# Design review: a nanobody against a TetR family regulator

An aspartate on one helix of the target, a TetR family transcriptional regulator from Gammaproteobacteria, engages both an arginine and a histidine of the starting nanobody. All structures and outcomes described here are computed predictions, and none has been measured.

Target sequence: MAQPDTVTRILDTAEVLFAERGFAETSLRNITSKAKVNLAAVNYHFGSKKSLIQAVFARYLDPFTERFHTALDELEARHGGEQGPIPLEELLETMARTVLEVPAERNSLKVFMRLLGLAYSQAQGHLRRFIREEYGSVFTRFGEMVQRATPELPDAERFWRSHFILGSVIFTLSGLDALRDIAEHDYGERVSVQDLVQRMMPVLVAAMNAPLPQAEE

Starting nanobody, numbered sequentially along the chain: QVQLQESGGGLVQAGGSLRLSCTTSGFTSRLRVMSWFRQAPGEEREFVGAIDLKDGDTDYADSVKGRFTISRDNAKNTFYLQMNSLKTEDTAVYYCAARRHAFRGLDYEGFYRYWGQGTQVTVSS

Modelled complex:
Amino acid sequence: MAQPDTVTRILDTAEVLFAERGFAETSLRNITSKAKVNLAAVNYHFGSKKSLIQAVFARYLDPFTERFHTALDELEARHGGEQGPIPLEELLETMARTVLEVPAERNSLKVFMRLLGLAYSQAQGHLRRFIREEYGSVFTRFGEMVQRATPELPDAERFWRSHFILGSVIFTLSGLDALRDIAEHDYGERVSVQDLVQRMMPVLVAAMNAPLPQAEE
Amino acid sequence: QVQLQESGGGLVQAGGSLRLSCTTSGFTSRLRVMSWFRQAPGEEREFVGAIDLKDGDTDYADSVKGRFTISRDNAKNTFYLQMNSLKTEDTAVYYCAARRHAFRGLDYEGFYRYWGQGTQVTVSS
């Protein structure tokens, strides 16, 4: 019987179960039973549930980091190198395009968005440390480029606006099937993921550019 | 992007020695494990050995323990496979491979994202 290798079966099963149920609600026994592997195989390849969670994230974040560094290099080259201006809309489009490219091959955008949501809202200490240690440089680079693209924002305001945007994107794309059903039923709209991202970009740019709160006096 | 290039392959007499090199370039600061694999004609690719780049620990397949040594030159971004006491069974195409994470299963080739093109080693009797 032609099947994916044991490690691929474990990872495929684990990412779906984690995305559907969360980390705490998904046991290694749930994963091994559904993947039709024994626990010894999980222990041999991963060592623990914590390491398996990290491997699931690495499955997405490894190619994301590689592609995103390349895309950011290209963006900077178009705009005069490391010291040049950074158009905010192009920067956000670059992030969005990279986010969509990574899961496209396995049709796993929903899984990827739900995993990001878990990391954002339910992060376990080991996972937060793993992501920071392994992928922190690309997120630091992106943050510095956002700062270059929004020089008028105070640092704290940029921090909050960036997180408002991140939260809205993850929530929307995590629940996209339900939102598409509502949009079709209530408004007669059929929306592709690409159409939604294009519709989203000017809203996100406007959110970053919103007026600063006025000082009292 | 990470790129790997092997060199140093060739023809050698049984009992002899050969040193393979793997030069790394591109976005290499995140690599955690470097390994060597080999594939003889008509056979599946097999693990030869690995080095953990953080702590320097090495691991080898039983068939090569005591004969092969992995080392590195951080200044040149180069990794070596020193092969001593070569046997005709060591004839294969040798591949350098790299991965970002120290998950277990050093001999599982699916964890290695980056691969070289291979270099031929032929051991004559």
């Amino acid at each position: 019987m032609a099947q994916p290798d044991t490690v691929t079966r474990i990872l495929d099963t684990a990412e779906v179960l984690f995305a559907e149920r969360g980390f705490a609600e998904t046991s290694l026994r749930n994963i091994t039973s559904k993947a039709k592997v024994n626990l010894a195989a999980v222990n041999y390849h991963f060592g623990s549930k914590k390491s398996l969670i990290q491997a699931v994230f690495a499955r997405y974040l490894d190619p994301f980091t590689e592609r995103f560094h390349t895309a950011l290099d290209e963006l900077e080259a178009r705009h005069g190198g490391e010291q040049g201006p950074i158009p905010l809309e192009e920067l956000l489009e670059t992030m969005a395009r990279t986010v969509l490219e990574v899961p496209a091959e396995r049709n796993s955008l929903k899984v990827f968005m739900r995993l990001l949501g878990l990391a954002y809202s339910q992060a376990q200490g080991h996972l937060r440390r793993f992501i920071r240690e392994e992928y922190g440089s690309v997120f630091t680079r992106f943050g510095e480029m956002v700062q270059r693209a929004t020089p008028e924002l105070p640092d704290a305001e940029r921090f909050w606006r960036s997180h408002f945007i991140l939260g809205s994107v993850i929530f929307t794309l995590s629940g996209l099937d339900a939102l598409r059903d509502i949009a079709e039923h209530d408004y007669g709209e059929r929306v592709s993921v690409q159409d939604l991202v294009q519709r989203m970009m000017p809203v996100l740019v406007a959110a970053m550019n919103a007026p600063l709160p006025q000082a009292e006096e | 992007q990470v790129q790997l290039q092997e060199s140093g392959g060739g023809l050698v007499q049984a009992g002899g020695s050969l040193r393979l090199s793997c030069t790394t370039s591109g976005f290499t600061s995140r690599l955690r494990v470097m390994s060597w694999f080999r594939q003889a004609p008509g056979e599946e690719r097999e693990f030869v050995g690995a080095i953990d780049l953080k702590d320097g620990d090495t691991d080898y397949a039983d068939s090569v323990k005591g004969r092969f040594t992995i080392s590195r030159d951080n200044a040149k971004n180069t990794f070596y496979l020193q092969m001593n006491s070569l046997k005709t069974e060591d004839t294969a195409v040798y591949y350098c491979a790299a991965r970002r994470h120290a998950f277990r299963g050093l001999d599982y080739e699916g964890f290695y994202r980056y691969w070289g093109q291979g270099t031929q080693v032929t051991v004559s009797s």

That aspartate is target Asp62, and its partners are Arg100 and His101 in the binder's CDR3, the loop that supplies most of the interface. Nearby, binder Phe103 rests against target Gln54, Ala55, Ala58 and Phe130. Every substitution below is made in the binder.

## Round 1: M34V and R113L

Met34 in CDR1 has no stable target contact, while Arg113 lies against target Pro63 and forms a salt bridge with Glu66. The pair is predicted to improve binding and gives the current lead.

Leu113 packs against target Asp62 and Glu66, and binder Tyr108 reaches target Leu11, although several hydrogen bonds elsewhere disappear. The salt bridge seems dispensable, but neither substitution can be credited alone.

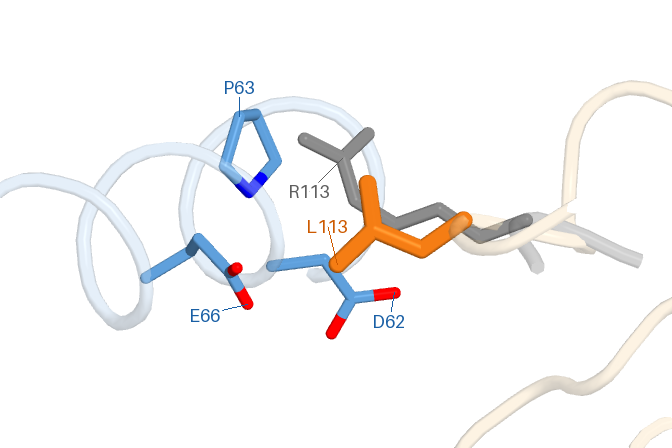
R113L beside target Asp62, Pro63 and Glu66, with the old side chain gray, the new one orange and target residues blue. Here and below, any dashes link polar atoms that lie close in one sampled model; the description keeps to bonds found in a majority of the models.

## Round 2: R30Q and Y108M

Arg30 grazes target Glu133 and Ser137. Tyr108 covers target Asp5, Val7 and Leu11 and hydrogen-bonds to Thr8. The result is a large predicted loss, and both substitutions are dropped.

The variant cannot be placed reliably on the target. Losing the well-packed ring is the likelier cause, though R30Q may contribute.

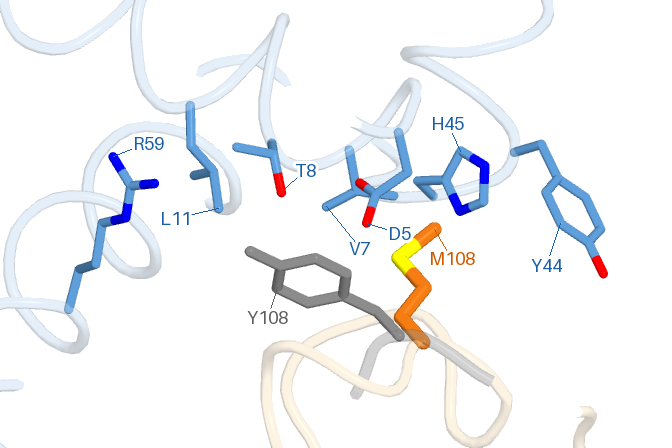
Y108M, laid onto the earlier design's pose, near target Asp5, Val7, Thr8 and Leu11.

## Round 3: G105V

Gly105 only brushes target His45. With valine there, the modelled interaction gets stronger, and the substitution is kept.

Val105 meets target Val7 and makes a backbone-to-backbone hydrogen bond with His45. Binder Tyr108 switches its hydrogen bond from target Thr8 to Arg59, and binder Arg100 loses its salt bridge. Valine probably helps by burying nonpolar surface and restraining a flexible loop.

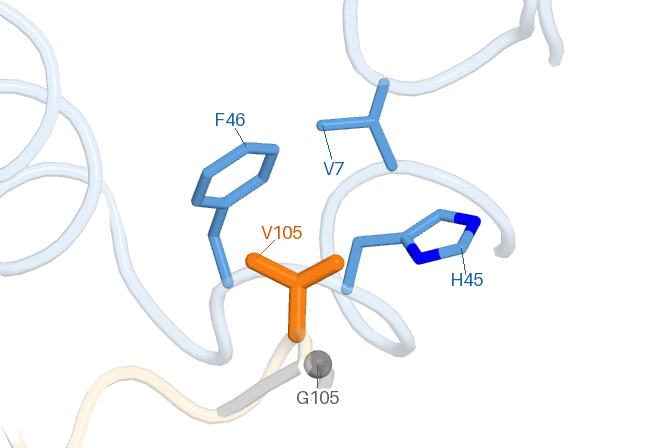
G105V with target Val7, His45 and Phe46.

## Round 4: R30I, L53T and F111L

Arg30 lightly touches target Glu133 and Glu134, Leu53 in CDR2 has no lasting contact, and Phe111 leans on target Ala55. Together the substitutions are computed to be favorable, and all three enter the current lead.

Ile30 and Thr53 do not engage the target, while Leu111 skims target Ala55, Ala58, Arg59 and Asp62. These contacts do not explain the gain.

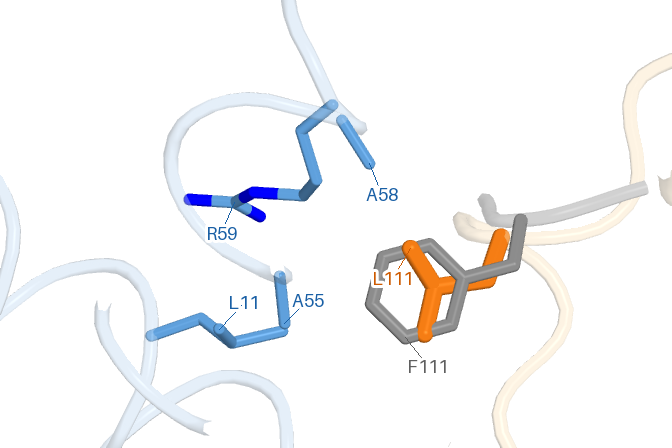
F111L among target Leu11, Ala55, Ala58 and Arg59.

## Round 5: G110L and L113Y

Gly110 just reaches target Arg59, and Leu113 lies across target Asp62, Pro63 and Glu66. This variant is predicted to bind far worse, so the current lead stands.

Both new residues keep the same partners, but binder Arg100 no longer packs against target Asp62. Added bulk at either position may displace the loop, though the contacts change little for so large a loss.

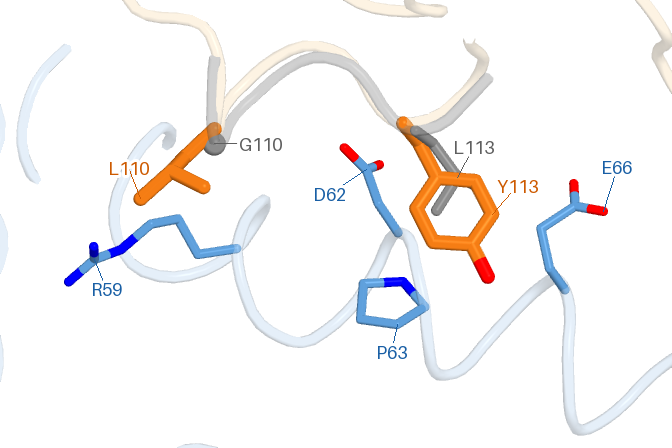
L113Y and G110L alongside target Arg59, Asp62, Pro63 and Glu66.

## Round 6: D57S and A102N

Neither Asp57 in CDR2 nor Ala102 in CDR3 holds a target contact. Predicted binding is essentially unchanged, and the pair is not adopted.

Ser57 and Asn102 find no partners either, which fits a neutral result, although binder Val105 picks up target Phe46.

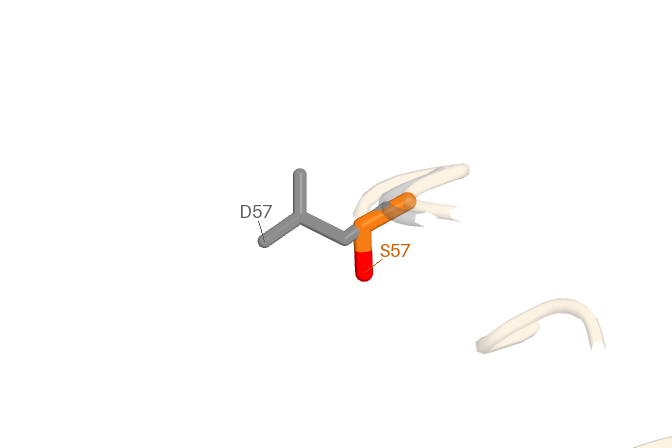
D57S, with no target residue close enough to draw.

## Round 7: R104N, Y108F, G110Y and L113V

Arg104 hydrogen-bonds to the backbone of target Asn43 and rests on His45. Tyr108 spans target Val7, Thr8, Leu11 and Arg59, hydrogen-bonding to the last. Gly110 grazes that same arginine, and Leu113 covers target Asp62, Pro63 and Glu66. The modelled interaction gets much weaker, and the set is discarded.

No dependable pose emerges. Phenylalanine lacks tyrosine's hydroxyl and asparagine lacks arginine's reach, but any of the four substitutions could be responsible.

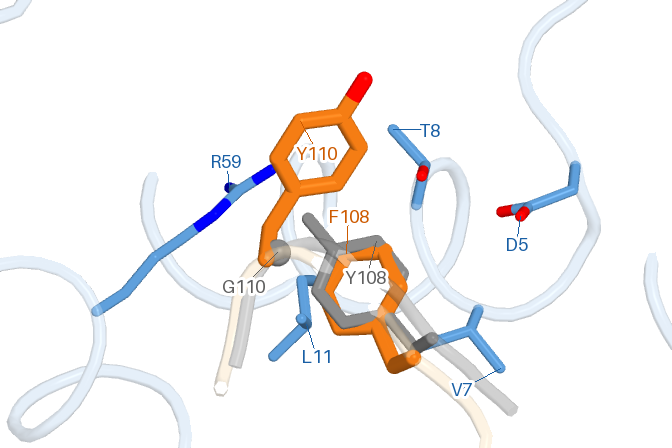
Y108F and G110Y near target Val7, Thr8, Leu11 and Arg59.

## Round 8: K54R and V105A

Lys54 in CDR2 makes no persistent contact. Val105 sits against target Val7 and His45, with its backbone bonded to the histidine's. The substitutions are predicted to impair binding and are left behind.

Arg54 gains no partner and Ala105 retains valine's, while binder Arg100 loses its packing on target Asp62. The smaller alanine plausibly buries less surface, though its effect is not isolated here.

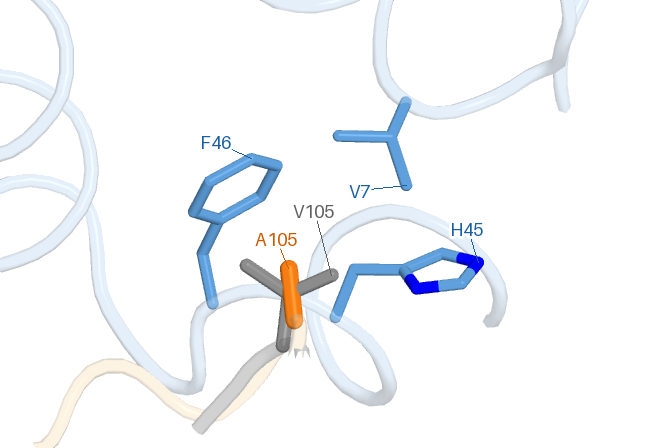
V105A facing target Val7, His45 and Phe46.

## Round 9: Y108R and L111D

Tyr108 lies over target Val7, Thr8, Leu11 and Arg59, while Leu111 loosely borders target Ala55, Ala58, Arg59 and Asp62. The pair is computed to be strongly unfavorable, leaving the current lead in place.

The binder has no well-defined placement. Both substitutions bring charge to a largely nonpolar patch, where shedding water is probably costly.

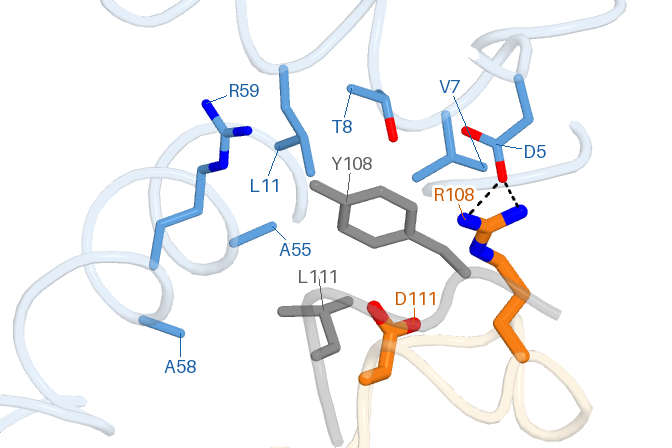
Y108R and L111D with target Val7, Leu11, Ala55, Ala58 and Arg59.

## Round 10: L31I, V33I, A102N and V105F

Leu31 and Val33 in CDR1, like Ala102, have no regular target partner, while Val105 touches target Val7 and His45. A predicted gain follows, and all four substitutions are carried forward.

Phe105 keeps those contacts and the backbone hydrogen bond, and extends to target Phe46 and Ala55. The other three new residues remain unengaged. Fuller packing by the ring is the likeliest explanation, although this round does not separate the four.

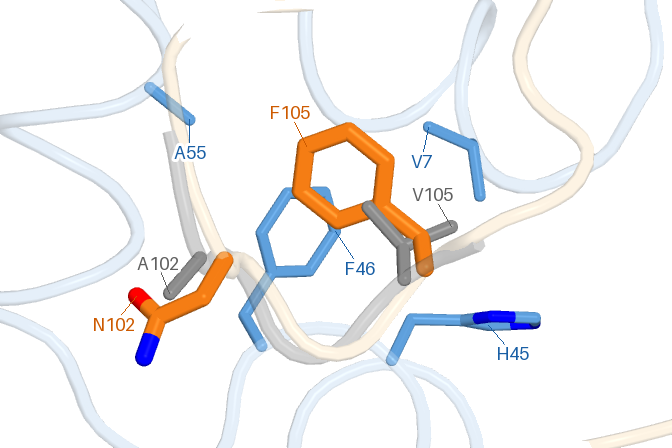
V105F and A102N with target Val7, His45, Phe46 and Ala55.

## Round 11: F105H and L113R

Phe105 nestles among target Val7, His45, Phe46 and Ala55, and Leu113 meets target Pro63 and Glu66. Predicted binding falls sharply, and neither substitution is retained.

There is no trustworthy pose to inspect. Polar histidine may suit the patch poorly, and arginine at 113 undoes part of round 1, so either could contribute.

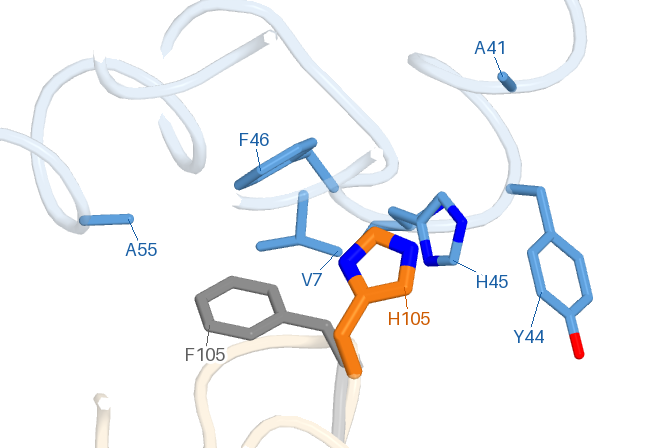
F105H, laid onto the earlier design's pose, near target Val7, His45, Phe46 and Ala55.

## Round 12: F105A

Here only Phe105 changes, the ring that bridges target Val7, His45, Phe46 and Ala55. The alanine variant is predicted to bind much worse, so phenylalanine stays.

Ala105 keeps the backbone hydrogen bond and touches target Val7 and Phe46, but no longer packs against His45 or Ala55. Binder Tyr108 and Leu111 also lose packing, on target Arg59 and Ala58 respectively. The ring appears both to fill space and to support its neighbors.

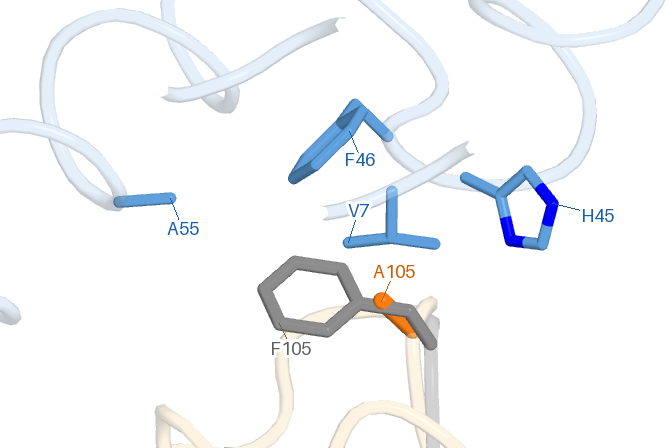
F105A amid target Val7, His45, Phe46 and Ala55.

## Round 13: R100K, Y108T, L113I and Y114F

Arg100 hydrogen-bonds to the backbone of target Glu134 and leans on Tyr135. Tyr108 still covers target Val7, Thr8, Leu11 and Arg59. Leu113 touches target Pro63 and Glu66, and binder Tyr114 packs against that glutamate and hydrogen-bonds to it. The combination brings a large predicted loss and is set aside.

The pose is too uncertain to assign contacts. Removing the ring at 108, the guanidinium at 100 or the hydroxyl at 114 could each matter.

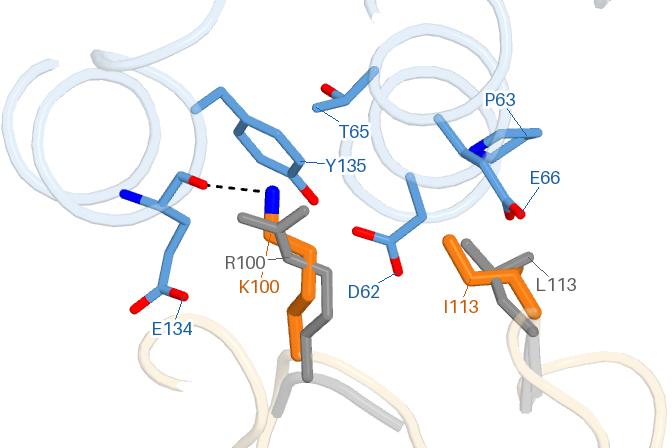
R100K and L113I near target Asp62, Pro63, Glu66, Glu134 and Tyr135.

## Round 14: R104T

Arg104 stretches along target His45 and Gly47 and hydrogen-bonds to the backbone of Asn43. Threonine weakens the modelled interaction, and the current lead keeps arginine.

Thr104 bonds to the backbone of target His45 instead, while binder Phe105 loses its own bond there. The short side chain may compete with its neighbor while giving up arginine's more distant contacts.

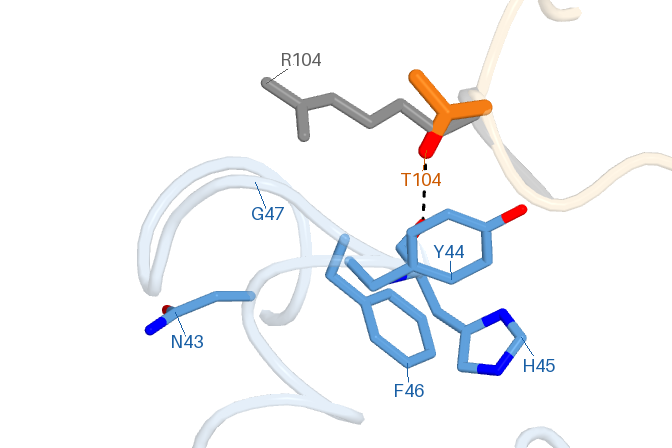
R104T beside target Asn43, His45 and Gly47.

## The final design

The best design is the one from round 10, predicted to bind far better than the start. It carries R30I, L31I, V33I, M34V, L53T, A102N, G105F (by way of valine), F111L and R113L.

Final sequence: QVQLQESGGGLVQAGGSLRLSCTTSGFTSIIRIVSWFRQAPGEEREFVGAIDTKDGDTDYADSVKGRFTISRDNAKNTFYLQMNSLKTEDTAVYYCAARRHNFRFLDYEGLYLYWGQGTQVTVSS

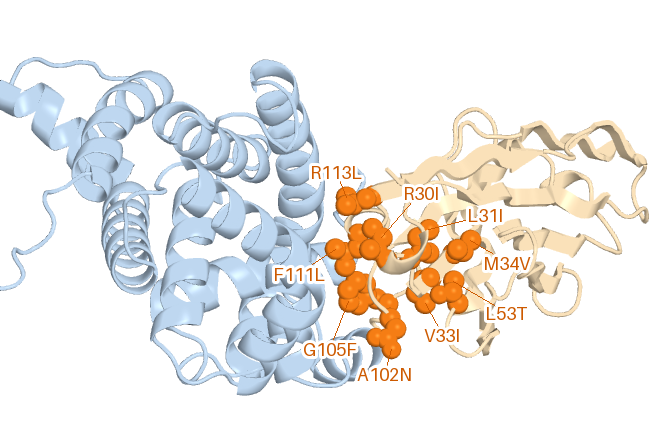
The whole final complex, with the target pale blue, the binder pale orange and side chains that differ from the start as orange spheres.

## What this target wants from a binder

The predictions favor a CDR3 that covers the target's nonpolar surface around Val7, Phe46 and Ala55. The clearest preferences, each supported by a single substitution, are a large hydrophobic side chain at binder position 105, with phenylalanine the best tried, and arginine over threonine at 104.

Binder Tyr108 offers a ring and a hydrogen bond to target Arg59. Every variant replacing it fares far worse in the predictions, though always alongside other substitutions. Leucine is accommodated at 111 and 113. Binder Arg100, His101, Phe103 and Tyr114 supply most of the remaining packing and hydrogen bonds, but none is tested alone.

The predictions argue against small residues at 105. Less certainly, they disfavor histidine there, charge at 108 or 111, and extra bulk at 110 or 113.